# Tuning a nanobody against a PilZ domain

The surface covered by this nanobody was a stretch of β-sheet and neighbouring loops on a PilZ domain-containing protein from Aurantimonas. It offered an exposed strand edge, a hydrophobic patch around a tryptophan, and a mostly basic rim.

Target sequence: MTMHSTSPRAENRMVPRRRTRIQPVKIVTLERTFLEDGTAIDRSSKGARIGRYAARRLPAQIELFDEVDRTFQAGTLVWTRGLQIGLRFTGPVIAANRAEILRLTGRYYAIAD

Starting nanobody: DVQLVESGGGLVQPGGSLRLSCAASGRPFSSLSFGWFRQAPGKAREFVVAILPDGDTLDAVSLEGRFTISRDNAKNTVYLQINSLRPEDTAVYYCASKDPSGGILEILFQENLYWGQGTLVTVSS

The two are predicted to dock like this:
Amino acid sequence: MTMHSTSPRAENRMVPRRRTRIQPVKIVTLERTFLEDGTAIDRSSKGARIGRYAARRLPAQIELFDEVDRTFQAGTLVWTRGLQIGLRFTGPVIAANRAEILRLTGRYYAIAD
Amino acid sequence: DVQLVESGGGLVQPGGSLRLSCAASGRPFSSLSFGWFRQAPGKAREFVVAILPDGDTLDAVSLEGRFTISRDNAKNTVYLQINSLRPEDTAVYYCASKDPSGGILEILFQENLYWGQGTLVTVSS
């Protein structure tokens, strides 16, 4: 789903959970090193159900990078169901800084920071 | 309301196996999701495994697949098979149920679930 052609950010915030039934995310380490892409199938303030594209092992604790809001949130993996995982959030939502956004959203671009 | 009664707990040796049972009543069994949780002394209650009405399971990442849930719709009973028991598996094991109206994330939050009274499993040499 392409999220960048929509109206100003206010509309996206008003319907984030219902309109983000399929939301692009990145799974990163607690040090914010990229691990893999994923999709948020279901999300609330307390946790998320994430669809994955690979079955490789993940650390028990990760951060979820929201590609639309450009935020990180730490969480613990609780359960698996095939290529889906259940994540319980363990920390606050933290806005990504410019260097982090450039590094994660433009993987093939050169990043000074 | 859903009523849940666990049984089958007891003392087992490390490396052994145990099967817990959870009898359910009060609502149509085949429409419910069921889960097993456990609470070790001094620790928070944690998710072990769940089974959905369609038979799909949710498996706790931390438990390395040693726990298998199953359901028998004819007997209105859910089972937990525990293999390769370790001393750290010592806990009170709780059966829980979720009706179809809520989201799967409620299992993560341990919210809006019906709970049994628990059955004690002790793993000791």

Numbering runs sequentially along each chain, with no antibody scheme. All structures here were computed, and every verdict on binding is a prediction from a modelled interface, not a measurement.

At the start, binder Asp59 and Val61 made backbone hydrogen bonds to target Thr80 and Val78. Binder Phe47, Leu58, Ile104 and Leu108 surrounded target Trp79, while binder Asp54 and Asp56 paired with target Arg81. Each round mutated the template, meaning the best design so far, and was compared with it.

## CDR2 and the flank of CDR3

In round 1, predicted binding under Leu58Met and Glu111Gly was impaired. In the template, Leu58 in CDR2 lay against target Trp79 and Arg81, and Glu111 in CDR3 formed a salt bridge with target Lys46. The variant could not be placed reliably. Glycine removes the charge and methionine is more flexible than leucine, so either might have been responsible.

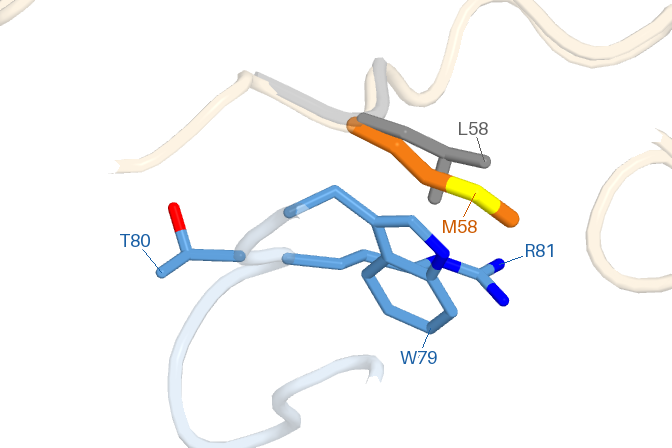
Leu58Met, laid onto the earlier pose, beside target Trp79, Thr80 and Arg81, with the old side chain gray, the new one orange and target residues blue. These views use one predicted model apiece and draw its polar contacts as dashes; the text follows the consensus of the predictions, so the two can differ.

For round 2, the model said Asp59Glu with Glu111Arg weakened the interface, and the binding position was again uncertain. Binder Asp59 had held target Thr80 through its backbone, which glutamate could also do. Arginine at 111, facing target Lys46, was the likelier culprit, though it was never tested alone.

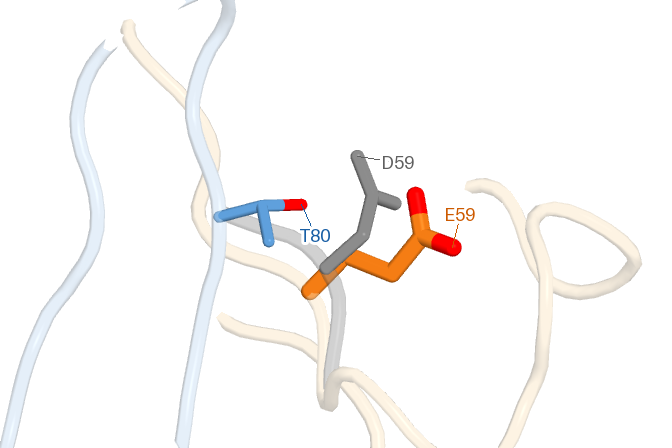
Asp59Glu beside target Thr80.

In round 3's Asp56Leu and Leu108Arg variant, predicted recognition was poorer, with no dependable pose. Leucine could not replace the salt bridge from binder Asp56 to target Arg81. Arginine brought a long, charged side chain to where binder Leu108 had met target Val78, Trp79 and Gly86. Both were plausible liabilities, and the starting design remained the template.

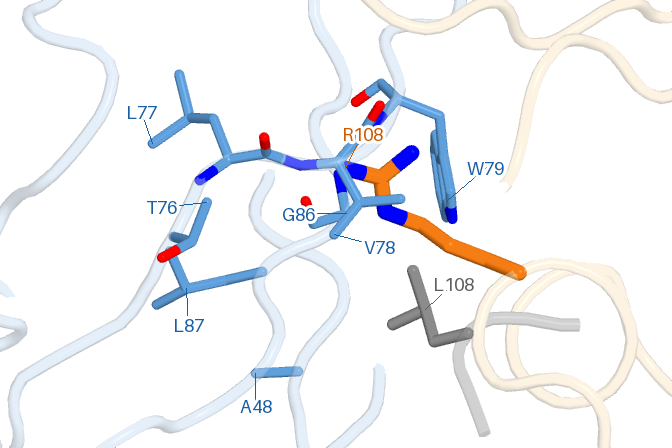
Leu108Arg, laid onto the earlier pose, among target residues including Val78, Trp79 and Gly86.

## CDR3 along the Asp42 to Arg49 stretch

The computed outcome of round 4, Ile107Phe with Phe109Asp, was a large improvement. Binder position 107 had no steady target contact before or after. Phe109 had rested on target Lys46 and Gly47, whereas Asp109 touched Lys46 and hydrogen-bonded to Ser44. Binder Leu108 also gained target Gly47 and lost Trp79, and binder Asp54 lost its salt bridge to target Arg81. An acid suits this basic neighbourhood, but the credit could not be divided between the mutations. Both entered the template.

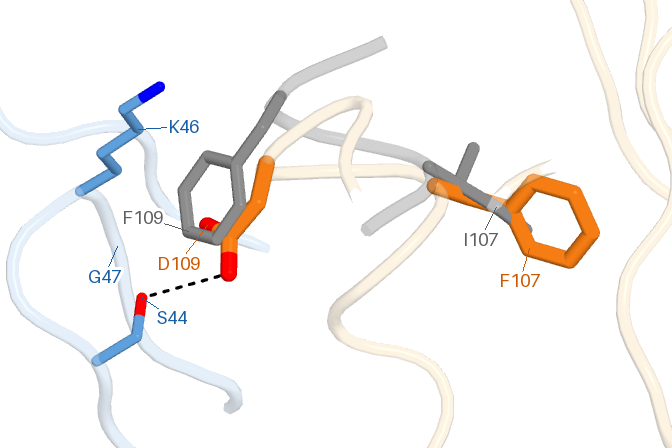
Phe109Asp and Ile107Phe, with target Ser44, Lys46 and Gly47.

Round 5's Asp109Ile variant was a stronger predicted binder than the template, and replaced it. Isoleucine gave up the hydrogen bond to target Ser44 but stayed against Lys46, while binder Leu108 regained target Trp79. Evidently position 109 did not need an acid. An aliphatic group probably sat well along the hydrocarbon stem of the lysine.

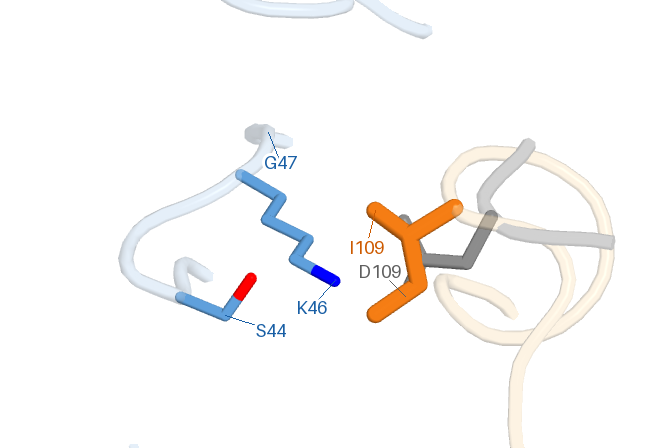
Asp109Ile beside target Ser44, Lys46 and Gly47.

In round 6, the Gly103Ser form was predicted to grip about as tightly. The binder's glycine had only grazed target Asp42, and serine hydrogen-bonded to it, though binder Leu108 lost target Ala48. An exposed hydrogen bond competes with water, which may explain the lack of gain. The template was unchanged.

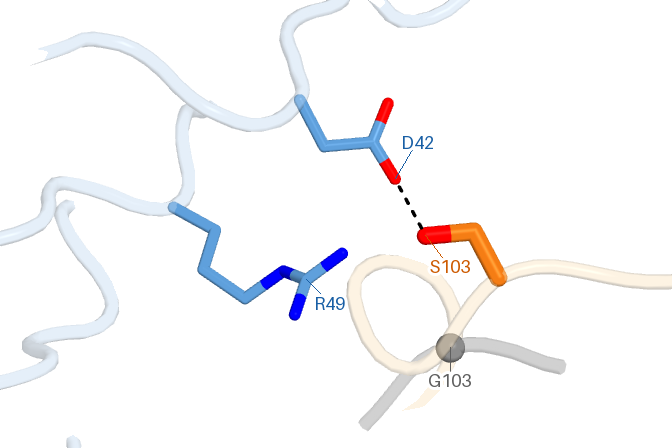
Gly103Ser near target Asp42 and Arg49.

## The sheet face and strand edge

In round 7, modelled binding under Leu108Ile was impaired. The binder's leucine had spread across target Gly47, Ala48, Val78, Trp79 and Gly86 through Arg88. Isoleucine kept only Trp79, Gly86 and Arg88. Its branch next to the backbone may have fitted awkwardly against the sheet, and it was dropped.

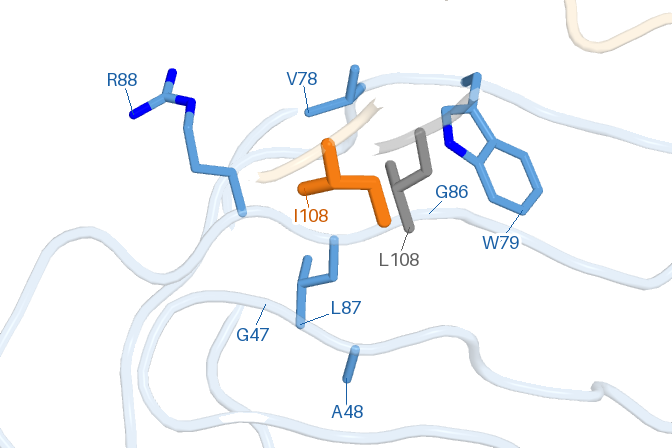
Leu108Ile against target residues including Val78, Trp79, Gly86 and Arg88.

For round 8, the model said Asp59Lys left the interface about as strong, so the template stayed. The backbone hydrogen bond to target Thr80 survived, although binder Leu52 lost target Arg81 and binder Leu108 lost target Ala48. Tolerance of a charge reversal suggested that position 59 worked through its main chain.

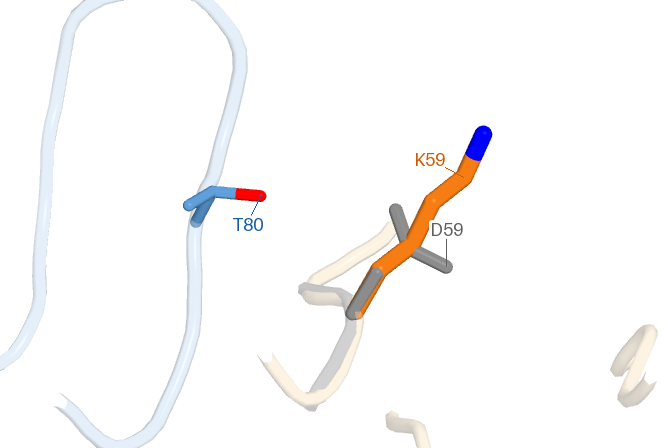
Asp59Lys beside target Thr80.

In round 9's Leu105Phe and Ile109Leu variant, predicted recognition was poorer. Binder Leu105 had covered target Asp42, Arg43, Ala48 and Arg49. Phenylalanine added Ser44 and Gly47 but lost Arg49, while binder Leu109 kept target Lys46 and added Arg88. The pose shifted, binder Leu108 lost target Ala48, and binder Glu111 no longer lay along target Lys46. The ring may have displaced the loop, though its effect was not isolated. Neither mutation was kept.

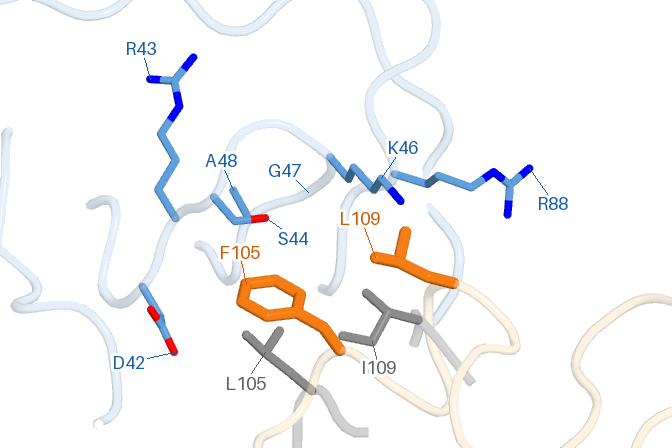
Leu105Phe and Ile109Leu among target residues including Asp42, Ser44, Lys46 and Arg88.

The computed outcome of round 10, Leu105Tyr with Ile109Leu and Glu111Asn, was a large loss, and no trustworthy pose emerged. The variant again put a ring where binder Leu105 had fitted, and it removed the charge that had paired with target Lys46. Those penalties may have compounded, but the leucine at 109 could not be cleared either. All were discarded.

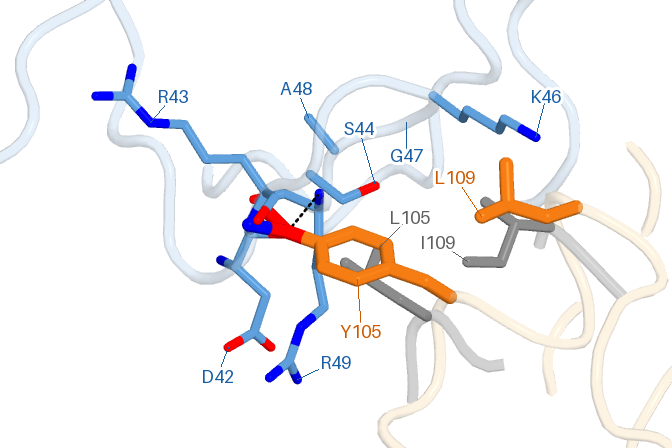
Leu105Tyr and Ile109Leu near target residues including Asp42, Lys46 and Arg49.

Round 11's Leu58Tyr variant was a weaker predicted binder and was set aside. Tyrosine touched target Trp79 and Arg81 as leucine had, and binder Thr57 gained a backbone hydrogen bond to Arg81. However, binder Leu52 lost that arginine and binder Ile104 lost target Arg49. The larger side chain seemed to disturb its neighbours.

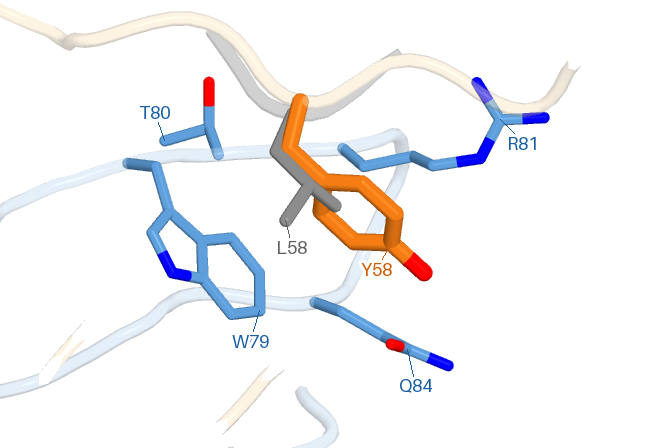
Leu58Tyr beside target Trp79, Thr80, Arg81 and Gln84.

In round 12, the Leu108Ala form was predicted to grip more tightly, and became the template. Of the leucine's broad footprint, alanine kept only target Val78 and Gly86. The pose shifted, and binder Leu105 gained target Gly47. Read alongside round 7, this suggested that a methyl group let CDR3 settle against the sheet in a way that neither bulkier isomer allowed.

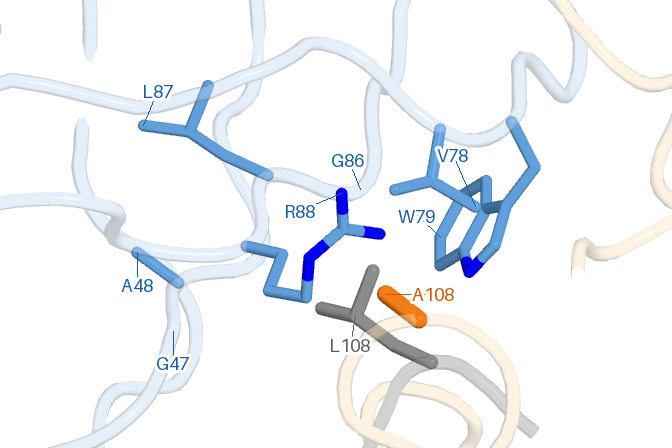
Leu108Ala against target residues including Val78, Trp79 and Gly86.

In round 13, predicted binding under Asp59Val was preserved, and the template stayed. Valine, like lysine before it, maintained the backbone hydrogen bond to target Thr80, again implying that this side chain mattered little.

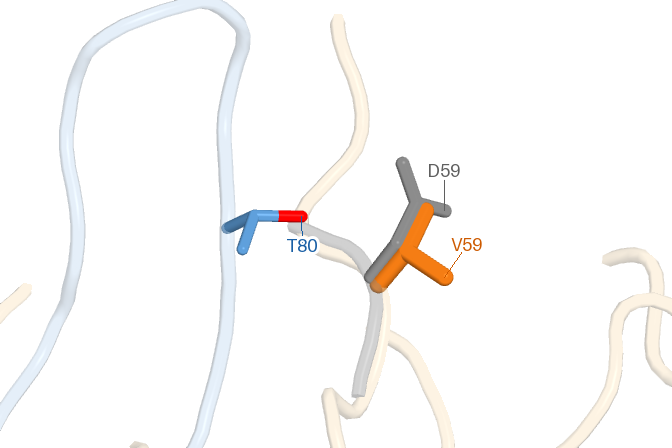
Asp59Val beside target Thr80, with the old binder laid onto the new pose.

## The loops around Arg49, Trp79 and Arg81

For round 14, the model said Gly102Leu, Gly103Ser and Ile104Pro together strengthened the interface. Both binder glycines had only brushed target Arg18. Leu102 made no steady contact, but Ser103 hydrogen-bonded to target Asp42 and Arg49. Pro104 kept the isoleucine's contacts with target Arg49 and Trp79 and added a backbone hydrogen bond to Trp79. Binder Asp54 also regained its salt bridge to target Arg81.

Replacing glycines and adding proline may have stiffened CDR3 in a useful shape. Serine alone had made no difference in an earlier template, so no single mutation could claim the gain. All three were carried forward.

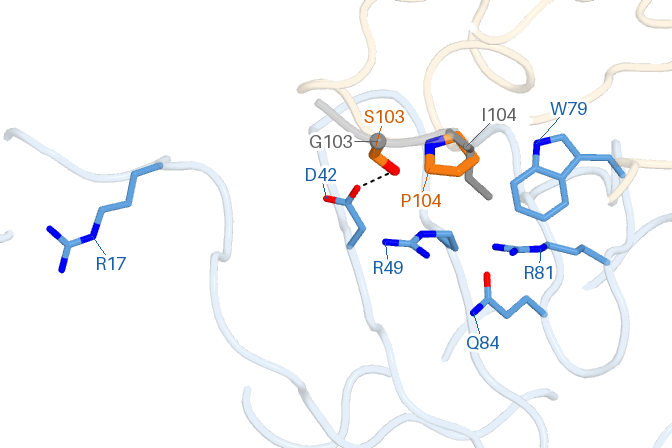
Ile104Pro and Gly103Ser with target residues including Asp42, Arg49 and Trp79.

In round 15's Pro104Leu variant, predicted recognition was intact. Leucine retained both the side-chain contact and the backbone hydrogen bond with target Trp79, but lost Arg49. Binder Glu106 gained a salt bridge to target Arg17 as binder Asp54 lost its own to target Arg81. Proline thus appeared dispensable, though it stayed in the template.

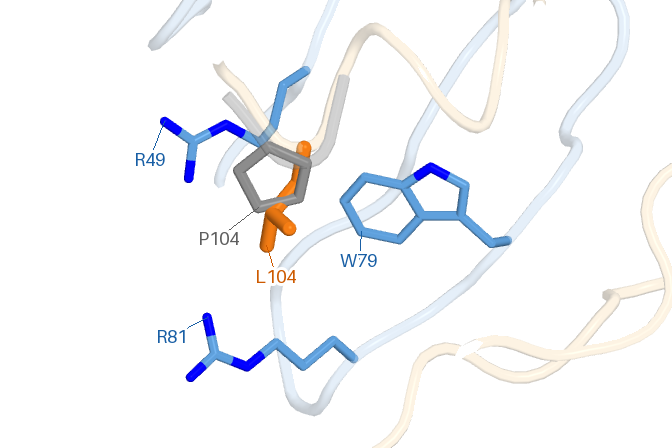
Pro104Leu near target Arg49, Trp79 and Arg81, with the old binder laid onto the new pose.

The computed outcome of round 16, Thr57Leu, was essentially no change. Both side chains at this CDR2 position only skimmed target Thr80 and Arg81, leaving the added hydrophobic surface little to bury. Threonine was retained.

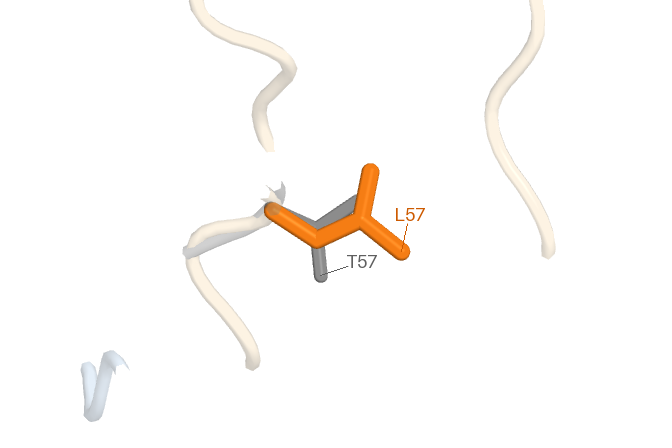
Thr57Leu, with no target residue close enough to be drawn.

## The interface as a whole

The best design came from round 14 and carried Gly102Leu, Gly103Ser, Ile104Pro, Ile107Phe, Leu108Ala and Phe109Ile, all in CDR3. It was predicted to bind far better than the start, with a confidently modelled interface.

Final nanobody: DVQLVESGGGLVQPGGSLRLSCAASGRPFSSLSFGWFRQAPGKAREFVVAILPDGDTLDAVSLEGRFTISRDNAKNTVYLQINSLRPEDTAVYYCASKDPSLSPLEFAIQENLYWGQGTLVTVSS

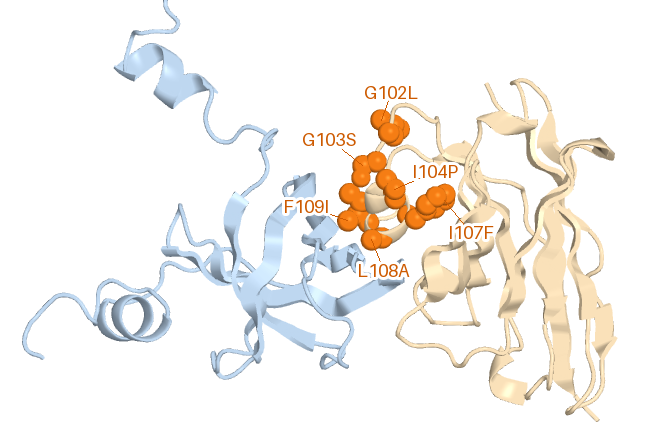
The final complex, with the target pale blue, the binder pale orange and side chains that differ from the start as orange spheres.

The predictions favored a hydrophobic cradle for target Trp79, built from binder Phe47, Leu58, Val61 and proline or leucine at 104. Beside it, binder positions 59 and 61 paired backbones with target Thr80 and Val78, and 59 accepted acidic, basic or aliphatic side chains. The best design met the basic rim with acids: binder Asp54 and Asp56 at target Arg81, Glu106 at target Arg18, and Glu111 at target Lys46.

In CDR3, the predictions favored leucine at 105, alanine at 108 and isoleucine at 109, with Ser103 reaching target Asp42 and Arg49 as part of the remodelled loop. They argued against tyrosine at 58 and bulk at 108. Aromatics at 105 and loss of the acid at 56 or 111 also looked worth avoiding, though those were only tried alongside other mutations.